Designing an antibody Fv against a YCII-related protein

The target is a YCII-related domain-containing protein from Legionellales, possibly just one domain of it.

Target sequence: MFIVQLTYLVPINEVNKYLQAHREFLDYHYKQGLLVASGPMKPPTGGIIIAATNDRAHLESVFKQDPYYLAEIAEYQFIEFTPVKHRNELKELIQKTEGKLC

The binder is an antibody Fv, starting from: VH: EVQLVQSGAEVKKPGESLKISCKGSGYSFRDYDLGWVRQMPGKGLEWMGDISLRSSRKYYSEKFKVQVTISADKSISTAYLQWSSLKASDTAMYYCARLNMKYFDSLDYWGQGTLVTVSS VL: DIVMTQTPLSLSVTPGQPASISCRSSQSLYNEQYGNFLHWYLQKPGQSPQLLIYEVSKRFEGVPDRFSGSGSGTDFTLKISRVEAEDVGVYYCMQSVQISLTFGQGTKVEIK

Predicted structure:
């Protein structure tokens, strides 16, 4: 699984100009099953997105279509992790993300 | 300790050029925006514009965008406000201030001000 | 541009008494993701402005708890529970919801 950490390069009032388009981009990828949760950081210097995938290259290519990326108003870090502990509600999602269990 | 130190007071004549400066210290200068605010004698505060040092983008108030140029030199942690041709109506106090997204794009630290007097 | 209107423009307060300043905006300052982008500044006589309250109600560092902010949308209030001599100056509200930042016209607070 991945944490995608966004860091804004411009004031929040400039980021707000792209917020609607960014949310529509996220909505599409929620529907595709790629994204788990997302939201602004506190303090609001960026955002966090949790993605259910093992495919770093695909995930990076997806976020190159983010309105924030296209407008060059945010930097992205892709942090991969293995969810070795999790709530039972996430078990099926994690199993699909890790592929077939060994 | 965040500090914004502005250049000294200026006495000018109409038609002359001027460039005033604001030097930031005590923080990572290139990670923030720096804005300029005008205060005419006995009047309130007016935002003139700012420069985002992370993106190099400039933002101007419509009122000021043909009047002034905002710039910065990141190597010396300094921002500038400049006029090509001053008018008597440019007589005012000019503040620089740091725009901080952690505080919802508020202006958290301010310079001491630069008094500009333009008279014939 | 968003117009910020303060009332009153001037007030005289007996030391130790409360003060209240209103700020109204011509458009909502609310963003559904981040909240209300309304801030308060104090300019003491002969000094630069200083940030008092950000995001409606949050006190900046070193600001005494006698200062409080409230409101949402287009209507905001700054209150001083007990005015002290050091609170004299001009108070400004400011919005940052849009790139074009705008201030209220200011409220001068004096001790009588």
């Amino acid at each position: 699984m991945f944490i995608v950490q966004l860091t804004y390069l411009v004031p929040i009032n400039e980021v707000n100009k792209y917020l609607q388009a960014h949310r529509e981009f996220l909505d599409y990828h929620y529907k595709q099953g790629l994204l788990v949760a997302s939201g602004p950081m506190k303090p609001p210097t960026g955002g966090i997105i949790i993605a259910a995938t093992n495919d770093r290259a695909h995930l990076e290519s997806v976020f190159k279509q983010d309105p924030y990326y296209l407008a060059e108003i945010a930097e992205y870090q892709f942090i991969e992790f293995t969810p070795v502990k999790h709530r039972n509600e996430l078990k099926e999602l994690i199993q699909k993300t890790e592929g077939k269990l060994c | 300790e965040v500090q914004l130190v502005q250049s000294g007071a200026e006495v000018k004549k109409p038609g002359e050029s001027l460039k005033i400066s604001c030097k930031g210290s005590g923080y990572s200068f290139r990670d923030y925006d720096l804005g300029w605010v005008r205060q005419m004698p006995g009047k309130g505060l007016e935002w003139m514009g700012d420069i985002s040092l992370r993106s190099s983008r400039k933002y101007y108030s419509e009122k000021f965008k043909v009047q002034v140029t905002i710039s910065a030199d990141k190597s010396i942690s300094t921002a500038y406000l400049q006029w090509s041709s001053l008018k008597a109506s440019d007589t005012a106090m000019y503040y620089c201030a740091r725009l901080n997204m952690k505080y919802f794009d508020s202006l958290d630290y301010w310079g001491q001000g630069t008094l500009v007097t333009v008279s014939s | 541009d968003i117009v910020m209107t303060q009332t009153p423009l001037s007030l005289s307060v007996t030391p130790g008494q409360p003060a209240s300043i209103s700020c109204r905006s011509s458009q909502s300052l609310y963003n559904e993701q981040y909240g209300n982008f309304l801030h308060w500044y104090l300019q003491k006589p002969g000094q630069s402005p200083q940030l008092l309250i950000y995001e409606v109600s949050k006190r900046f560092e070193g600001v005494p708890d006698r200062f409080s902010g409230s409101g949402s949308g287009t209507d905001f209030t700054l209150k001083i529970s007990r005015v002290e001599a050091e609170d004299v100056g001009v108070y400004y509200c400011m919005q940052s919801v849009q790139i074009s930042l705008t201030f209220g016209q200011g409220t001068k607070v004096e001790i009588k």

The site centres on target residues Y8 to N16, with L19 and R23 on a helix and a proline-rich stretch from P40 to T45. Binder residues are marked heavy or light, and unmarked residues belong to the target. Numbering is sequential along each chain and follows no antibody scheme. All structures, and all verdicts on whether binding rises, falls or holds, come from computation rather than experiment.

1. Heavy D105H replaces a CDR-H3 aspartate that rests against P11 and I12 and hydrogen-bonds to N13 and the backbone of I12 and N13. Computed binding goes down sharply from the start. No reliable pose emerges, plausibly because a bulkier histidine cannot reproduce the carboxylate's backbone bonds.

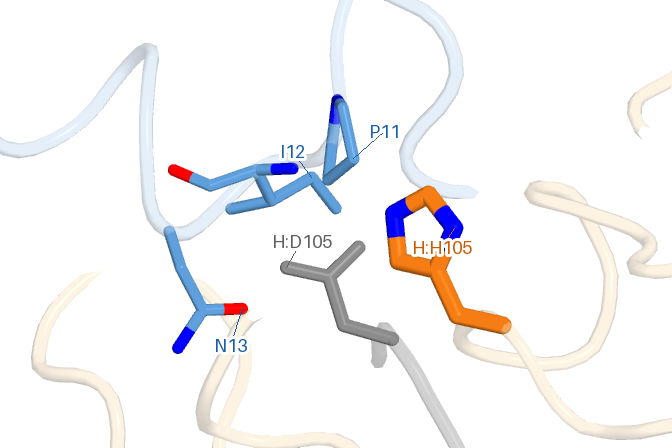
Heavy D105H near P11, I12 and N13, with the old side chain gray, the new one orange and target residues blue. Only one of the repeated predictions is pictured each time, with dashes for its possible hydrogen bonds; the description keeps to bonds found in a majority of the models.

2. Heavy K102Y comes with light Y34F/S96H/I99Q. Heavy K102 touches P43 and T45; light Y34 hydrogen-bonds to Y8, and light S96 and I99 meet N13. The modelled interface deteriorates greatly. Light F34 lacks the hydroxyl for Y8 and light Q99 disengages, though neither loss can be blamed alone.

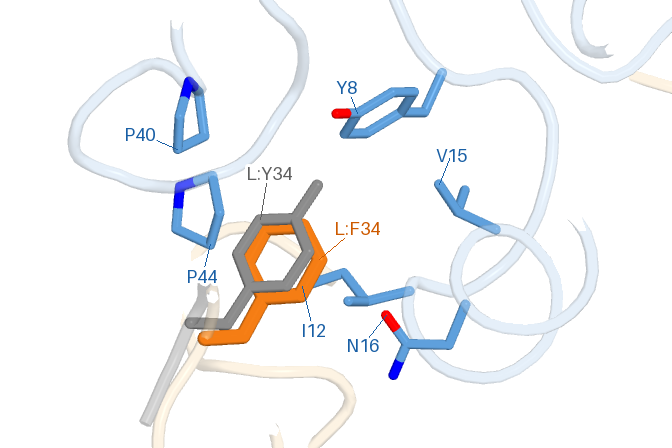
Light Y34F among Y8, I12, N16 and P44.

3. Heavy Y59L/K102R/D105S and light I99Y alter residues touching P11 through E14, P43 and T45. The set is predicted to diminish binding severely. Its placement is uncertain, and candidate 1 makes the loss of heavy D105 a likely contributor.

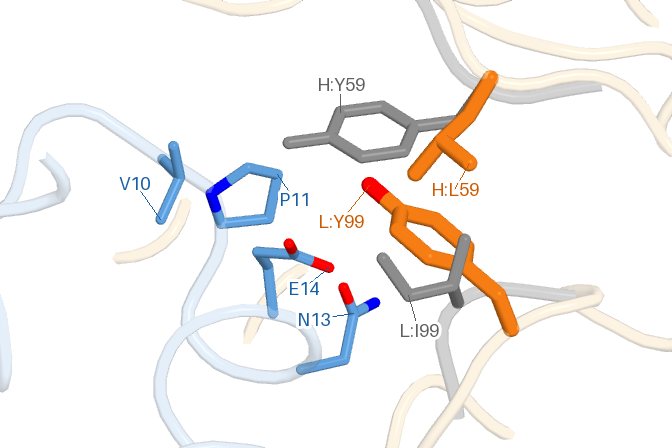
Light I99Y and heavy Y59L, overlaid on the earlier pose near N13 and E14.

4. Light Y34W enlarges the CDR-L1 tyrosine that bonds to Y8 and lies against I12, P40 and P44. Computed binding goes up, and this candidate becomes the current lead. Tryptophan contacts Y8, I12, V15, N16 and L19, so its broader ring probably covers more of this largely nonpolar surface.

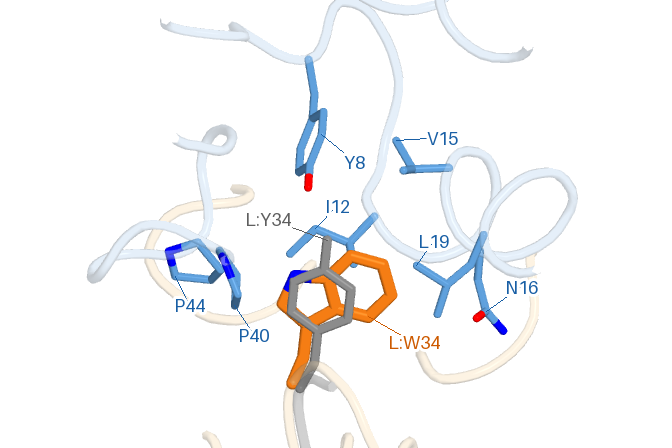
Light Y34W among Y8, I12, V15, N16 and L19.

5. Heavy R54H/R57G/Y59D/F104R changes three CDR-H2 residues, which reach Y8 through P11, E14 and A71, plus a ring resting on P44. Predicted binding falls far below the current lead's, with no dependable pose. Removing the salt bridge from heavy R57 to E14 while adding an acid nearby may be responsible.

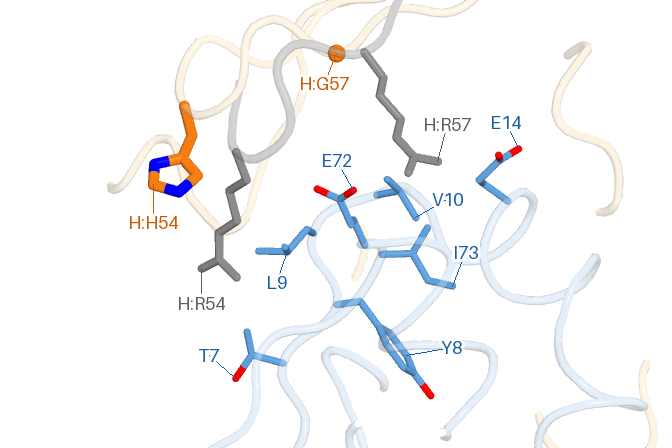
Heavy R57G/R54H, overlaid on the earlier pose near L9, V10 and E14.

6. Heavy M101Q puts an amide where methionine touches Y8, I12 and T45. Computed binding holds about level, and the replacement is not kept. Glutamine hydrogen-bonds to the backbone of Y8 and V10, perhaps offsetting the packing it gives up.

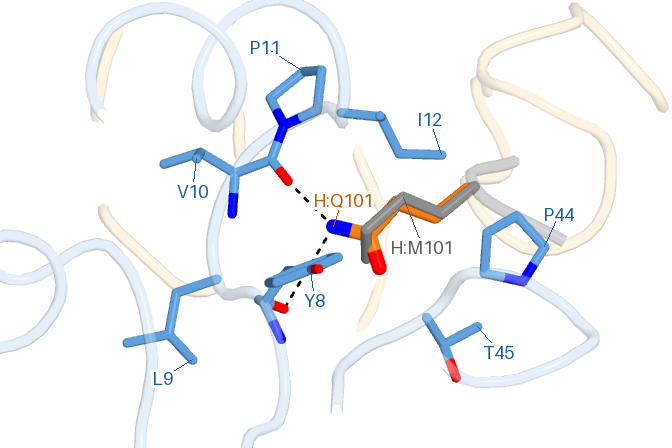
Heavy M101Q beside Y8, V10, I12 and T45.

7. Light W34I exchanges the ring spanning Y8, I12, V15, N16 and L19 for a branched chain. The modelled interface deteriorates. Isoleucine reaches only P40 and P44, and light E32 and Q33 lose some packing, suggesting that this position needs breadth as well as hydrophobicity.

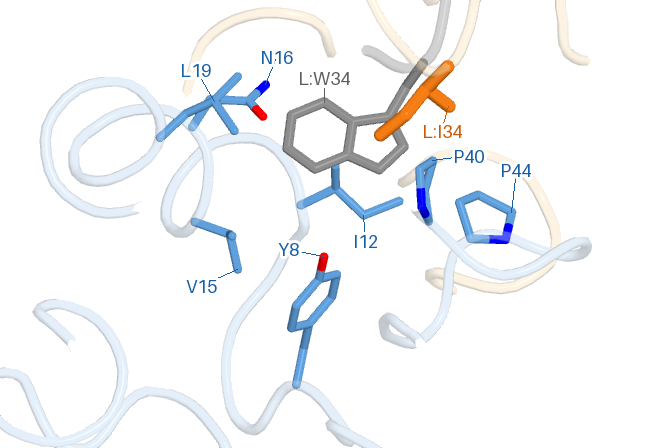
Light W34I among I12, L19, P40 and P44.

8. Heavy K102Y/D105M replaces the lysine on P43 and the aspartate bonded to I12 and N13. Computed binding goes down steeply. Tyrosine still meets P43, but methionine merely leans on P11 and N13. The missing hydrogen bonds probably outweigh new contacts elsewhere.

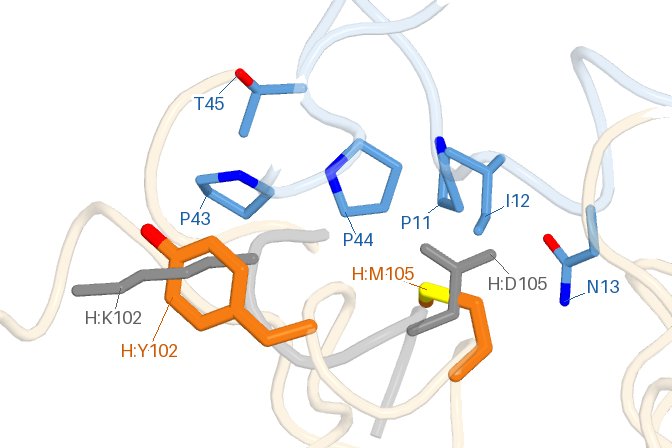
Heavy K102Y/D105M near P11, I12, N13 and P43.

9. Heavy S52I accompanies light W34T/S96Y/Q98K. Heavy S52 bonds to the L9 backbone, light W34 covers the patch around V15, and the backbones of light S96 and Q98 bond to N13. A large loss of binding is predicted. Without a trustworthy pose the cause is unclear, though removing the tryptophan is a reasonable suspect.

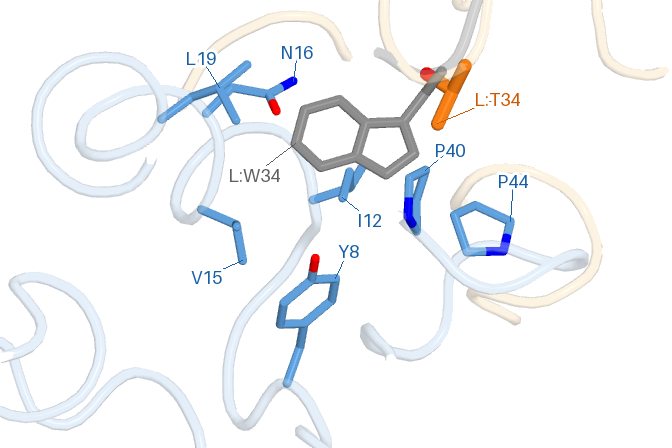
Light W34T among Y8, I12, V15 and L19.

10. Heavy R57Y replaces an arginine that touches V10, pairs with E14 and bonds to the A71 backbone. This alone is predicted to diminish binding greatly. The complex has no well-defined arrangement, perhaps because tyrosine lacks arginine's charge and flexible reach.

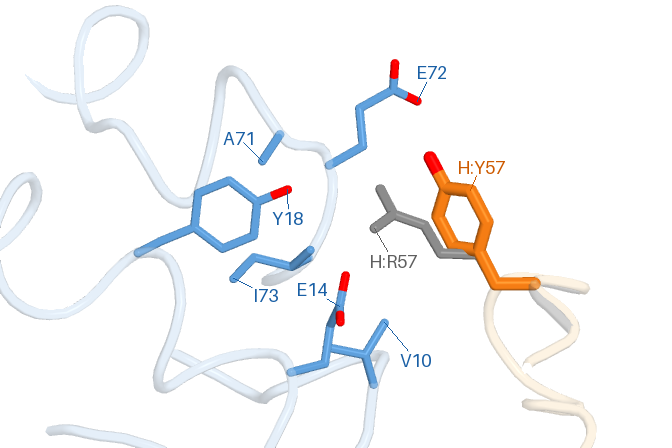
Heavy R57Y, overlaid on the earlier pose near V10, E14 and A71.

11. Heavy K102A shortens the lysine on P43, while light Q33E charges a glutamine that touches L19 and P40 and bonds to R23. Computed binding is essentially unchanged, so the current lead stays. Alanine still reaches P43 and glutamate forms a salt bridge with R23; both appear tolerated, although their effects could cancel.

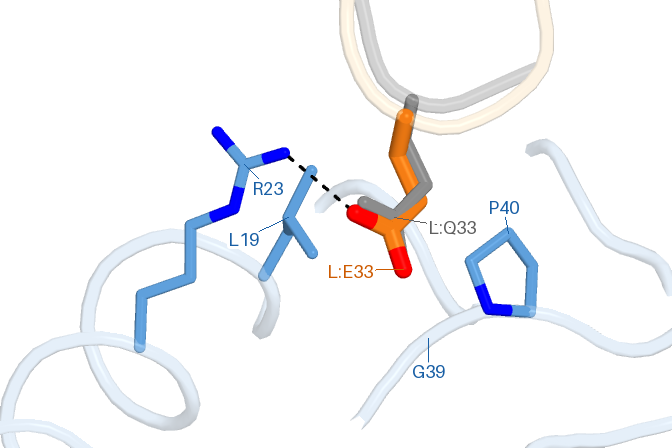
Light Q33E beside L19, R23 and P40.

12. Heavy D33K/Y59F alters two neighbours of P11, the tyrosine also touching E14. The modelled interface deteriorates badly. The antibody adopts a different pose, with heavy F59 against F78 and heavy K33 grazing Y69 and E72. Either the charge reversal or the lost hydroxyl could contribute.

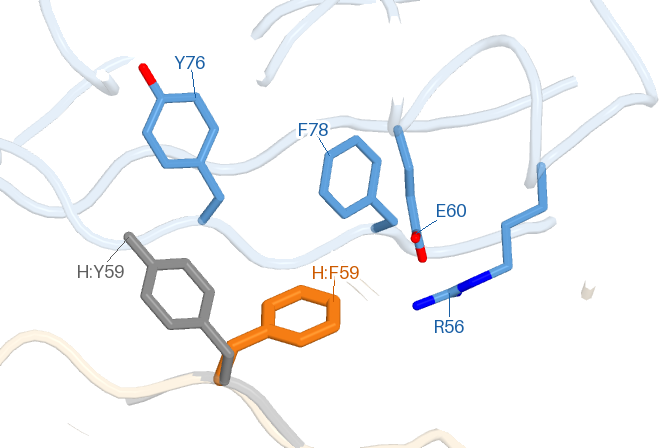
Heavy Y59F near target Y76 and F78, with the old binder overlaid on the new pose.

13. Heavy M101I changes the methionine against Y8, I12 and T45, and light E32D shortens an acid paired with R23. Together they are predicted to boost binding, and both enter the current lead. Isoleucine adds P11 to its contacts while aspartate keeps the salt bridge. Snugger packing may help, but neither replacement is tested alone.

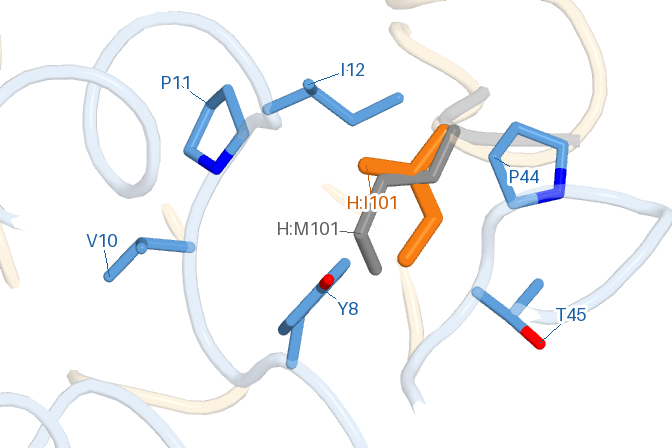
Heavy M101I among Y8, P11, I12 and T45.

14. Heavy S28T/I101M/F104Y joins light Q33E. Heavy S28 has no lasting contact, heavy I101 sits by P11, heavy F104 meets P44 and light Q33 bonds to R23. Computed binding barely moves, and none is retained. Methionine gives up P11, tyrosine keeps P44 and glutamate pairs with R23, so small effects may balance.

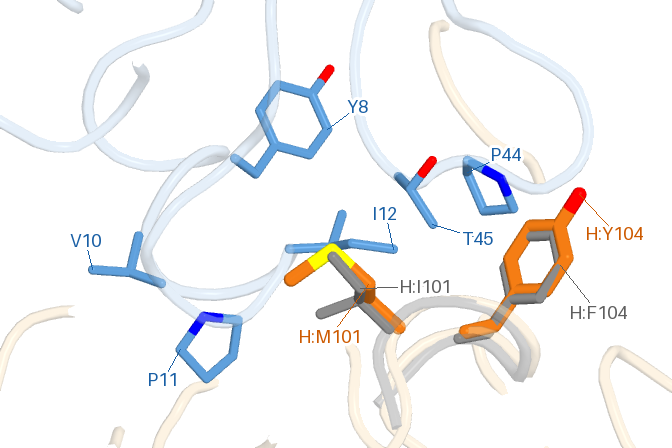
Heavy I101M/F104Y near P11, I12, P44 and T45.

15. Heavy F104A removes the ring on P44, and light I99L reshapes a side chain touching N13, E14 and K17. Computed binding goes down. Alanine only brushes I12 and leucine retains just K17, so reduced packing at either position is the likely cost.

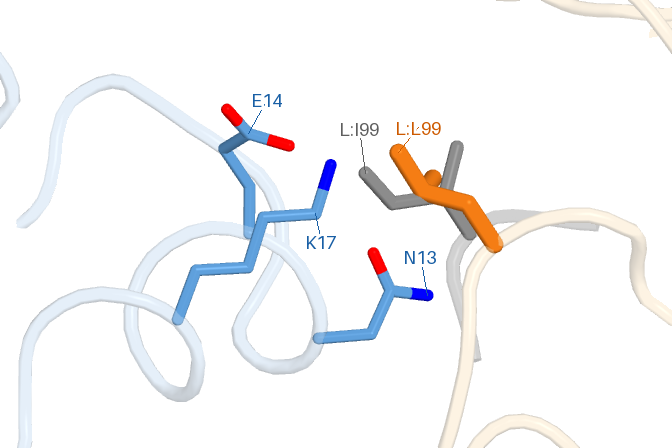
Light I99L beside N13, E14 and K17.

16. Heavy D33W/F104Y changes residues on P11 and P44, while light Q33E/I99K changes the glutamine bonded to R23 and the isoleucine on N13, E14 and K17. The modelled interface improves, and all four are kept. Heavy W33 covers V10 and P11 and bonds to the L9 backbone as heavy S52 lets go. Light E33 pairs with R23 and light W34 gains a bond to Y8, though heavy R57 loses its salt bridge. Since heavy F104Y and light Q33E appear in neutral candidates, heavy W33 or light K99 may matter more, but neither is isolated.

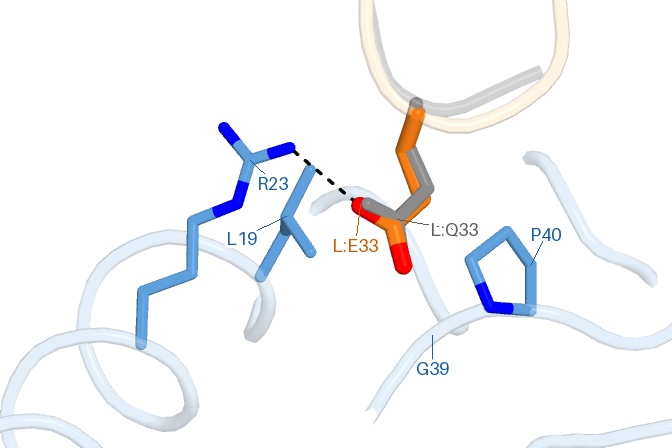
Light Q33E near L19, R23, G39 and P40.

Candidate 16 is the best overall, with predicted binding far above the start and a confidently modelled interface. It carries heavy D33W/M101I/F104Y and light E32D/Q33E/Y34W/I99K.

Final sequence: VH: EVQLVQSGAEVKKPGESLKISCKGSGYSFRDYWLGWVRQMPGKGLEWMGDISLRSSRKYYSEKFKVQVTISADKSISTAYLQWSSLKASDTAMYYCARLNIKYYDSLDYWGQGTLVTVSS VL: DIVMTQTPLSLSVTPGQPASISCRSSQSLYNDEWGNFLHWYLQKPGQSPQLLIYEVSKRFEGVPDRFSGSGSGTDFTLKISRVEAEDVGVYYCMQSVQKSLTFGQGTKVEIK

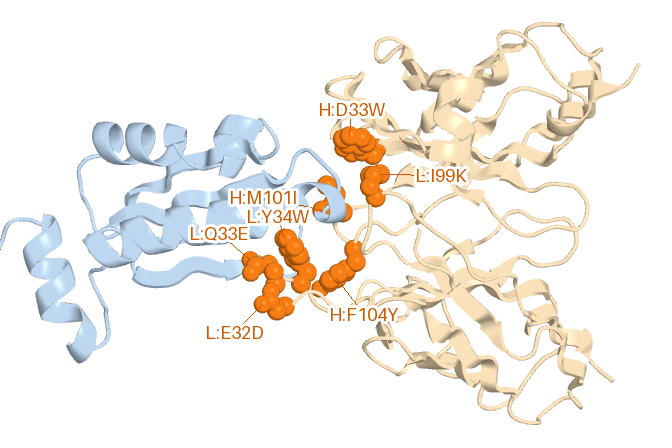
The final complex, with the target pale blue, the binder pale orange and side chains that differ from the start as orange spheres.

For this target, the predictions favor aspartate at heavy 105 to bond with I12 and N13, arginine at heavy 57 beside V10, and tryptophan at light 34 across the patch formed by Y8, I12, V15 and L19. Single replacements support each of these.

With less certainty, they favor tryptophan at heavy 33 and isoleucine at heavy 101 around P11, an aromatic ring at heavy 104 on P44, acids at light 32 and 33 facing R23, and a side chain at light 99 that reaches N13 and E14. Heavy 102 appears to tolerate alanine. They argue against replacing heavy D105 or R57, shrinking light W34, or changing several CDR-H2 contacts at once.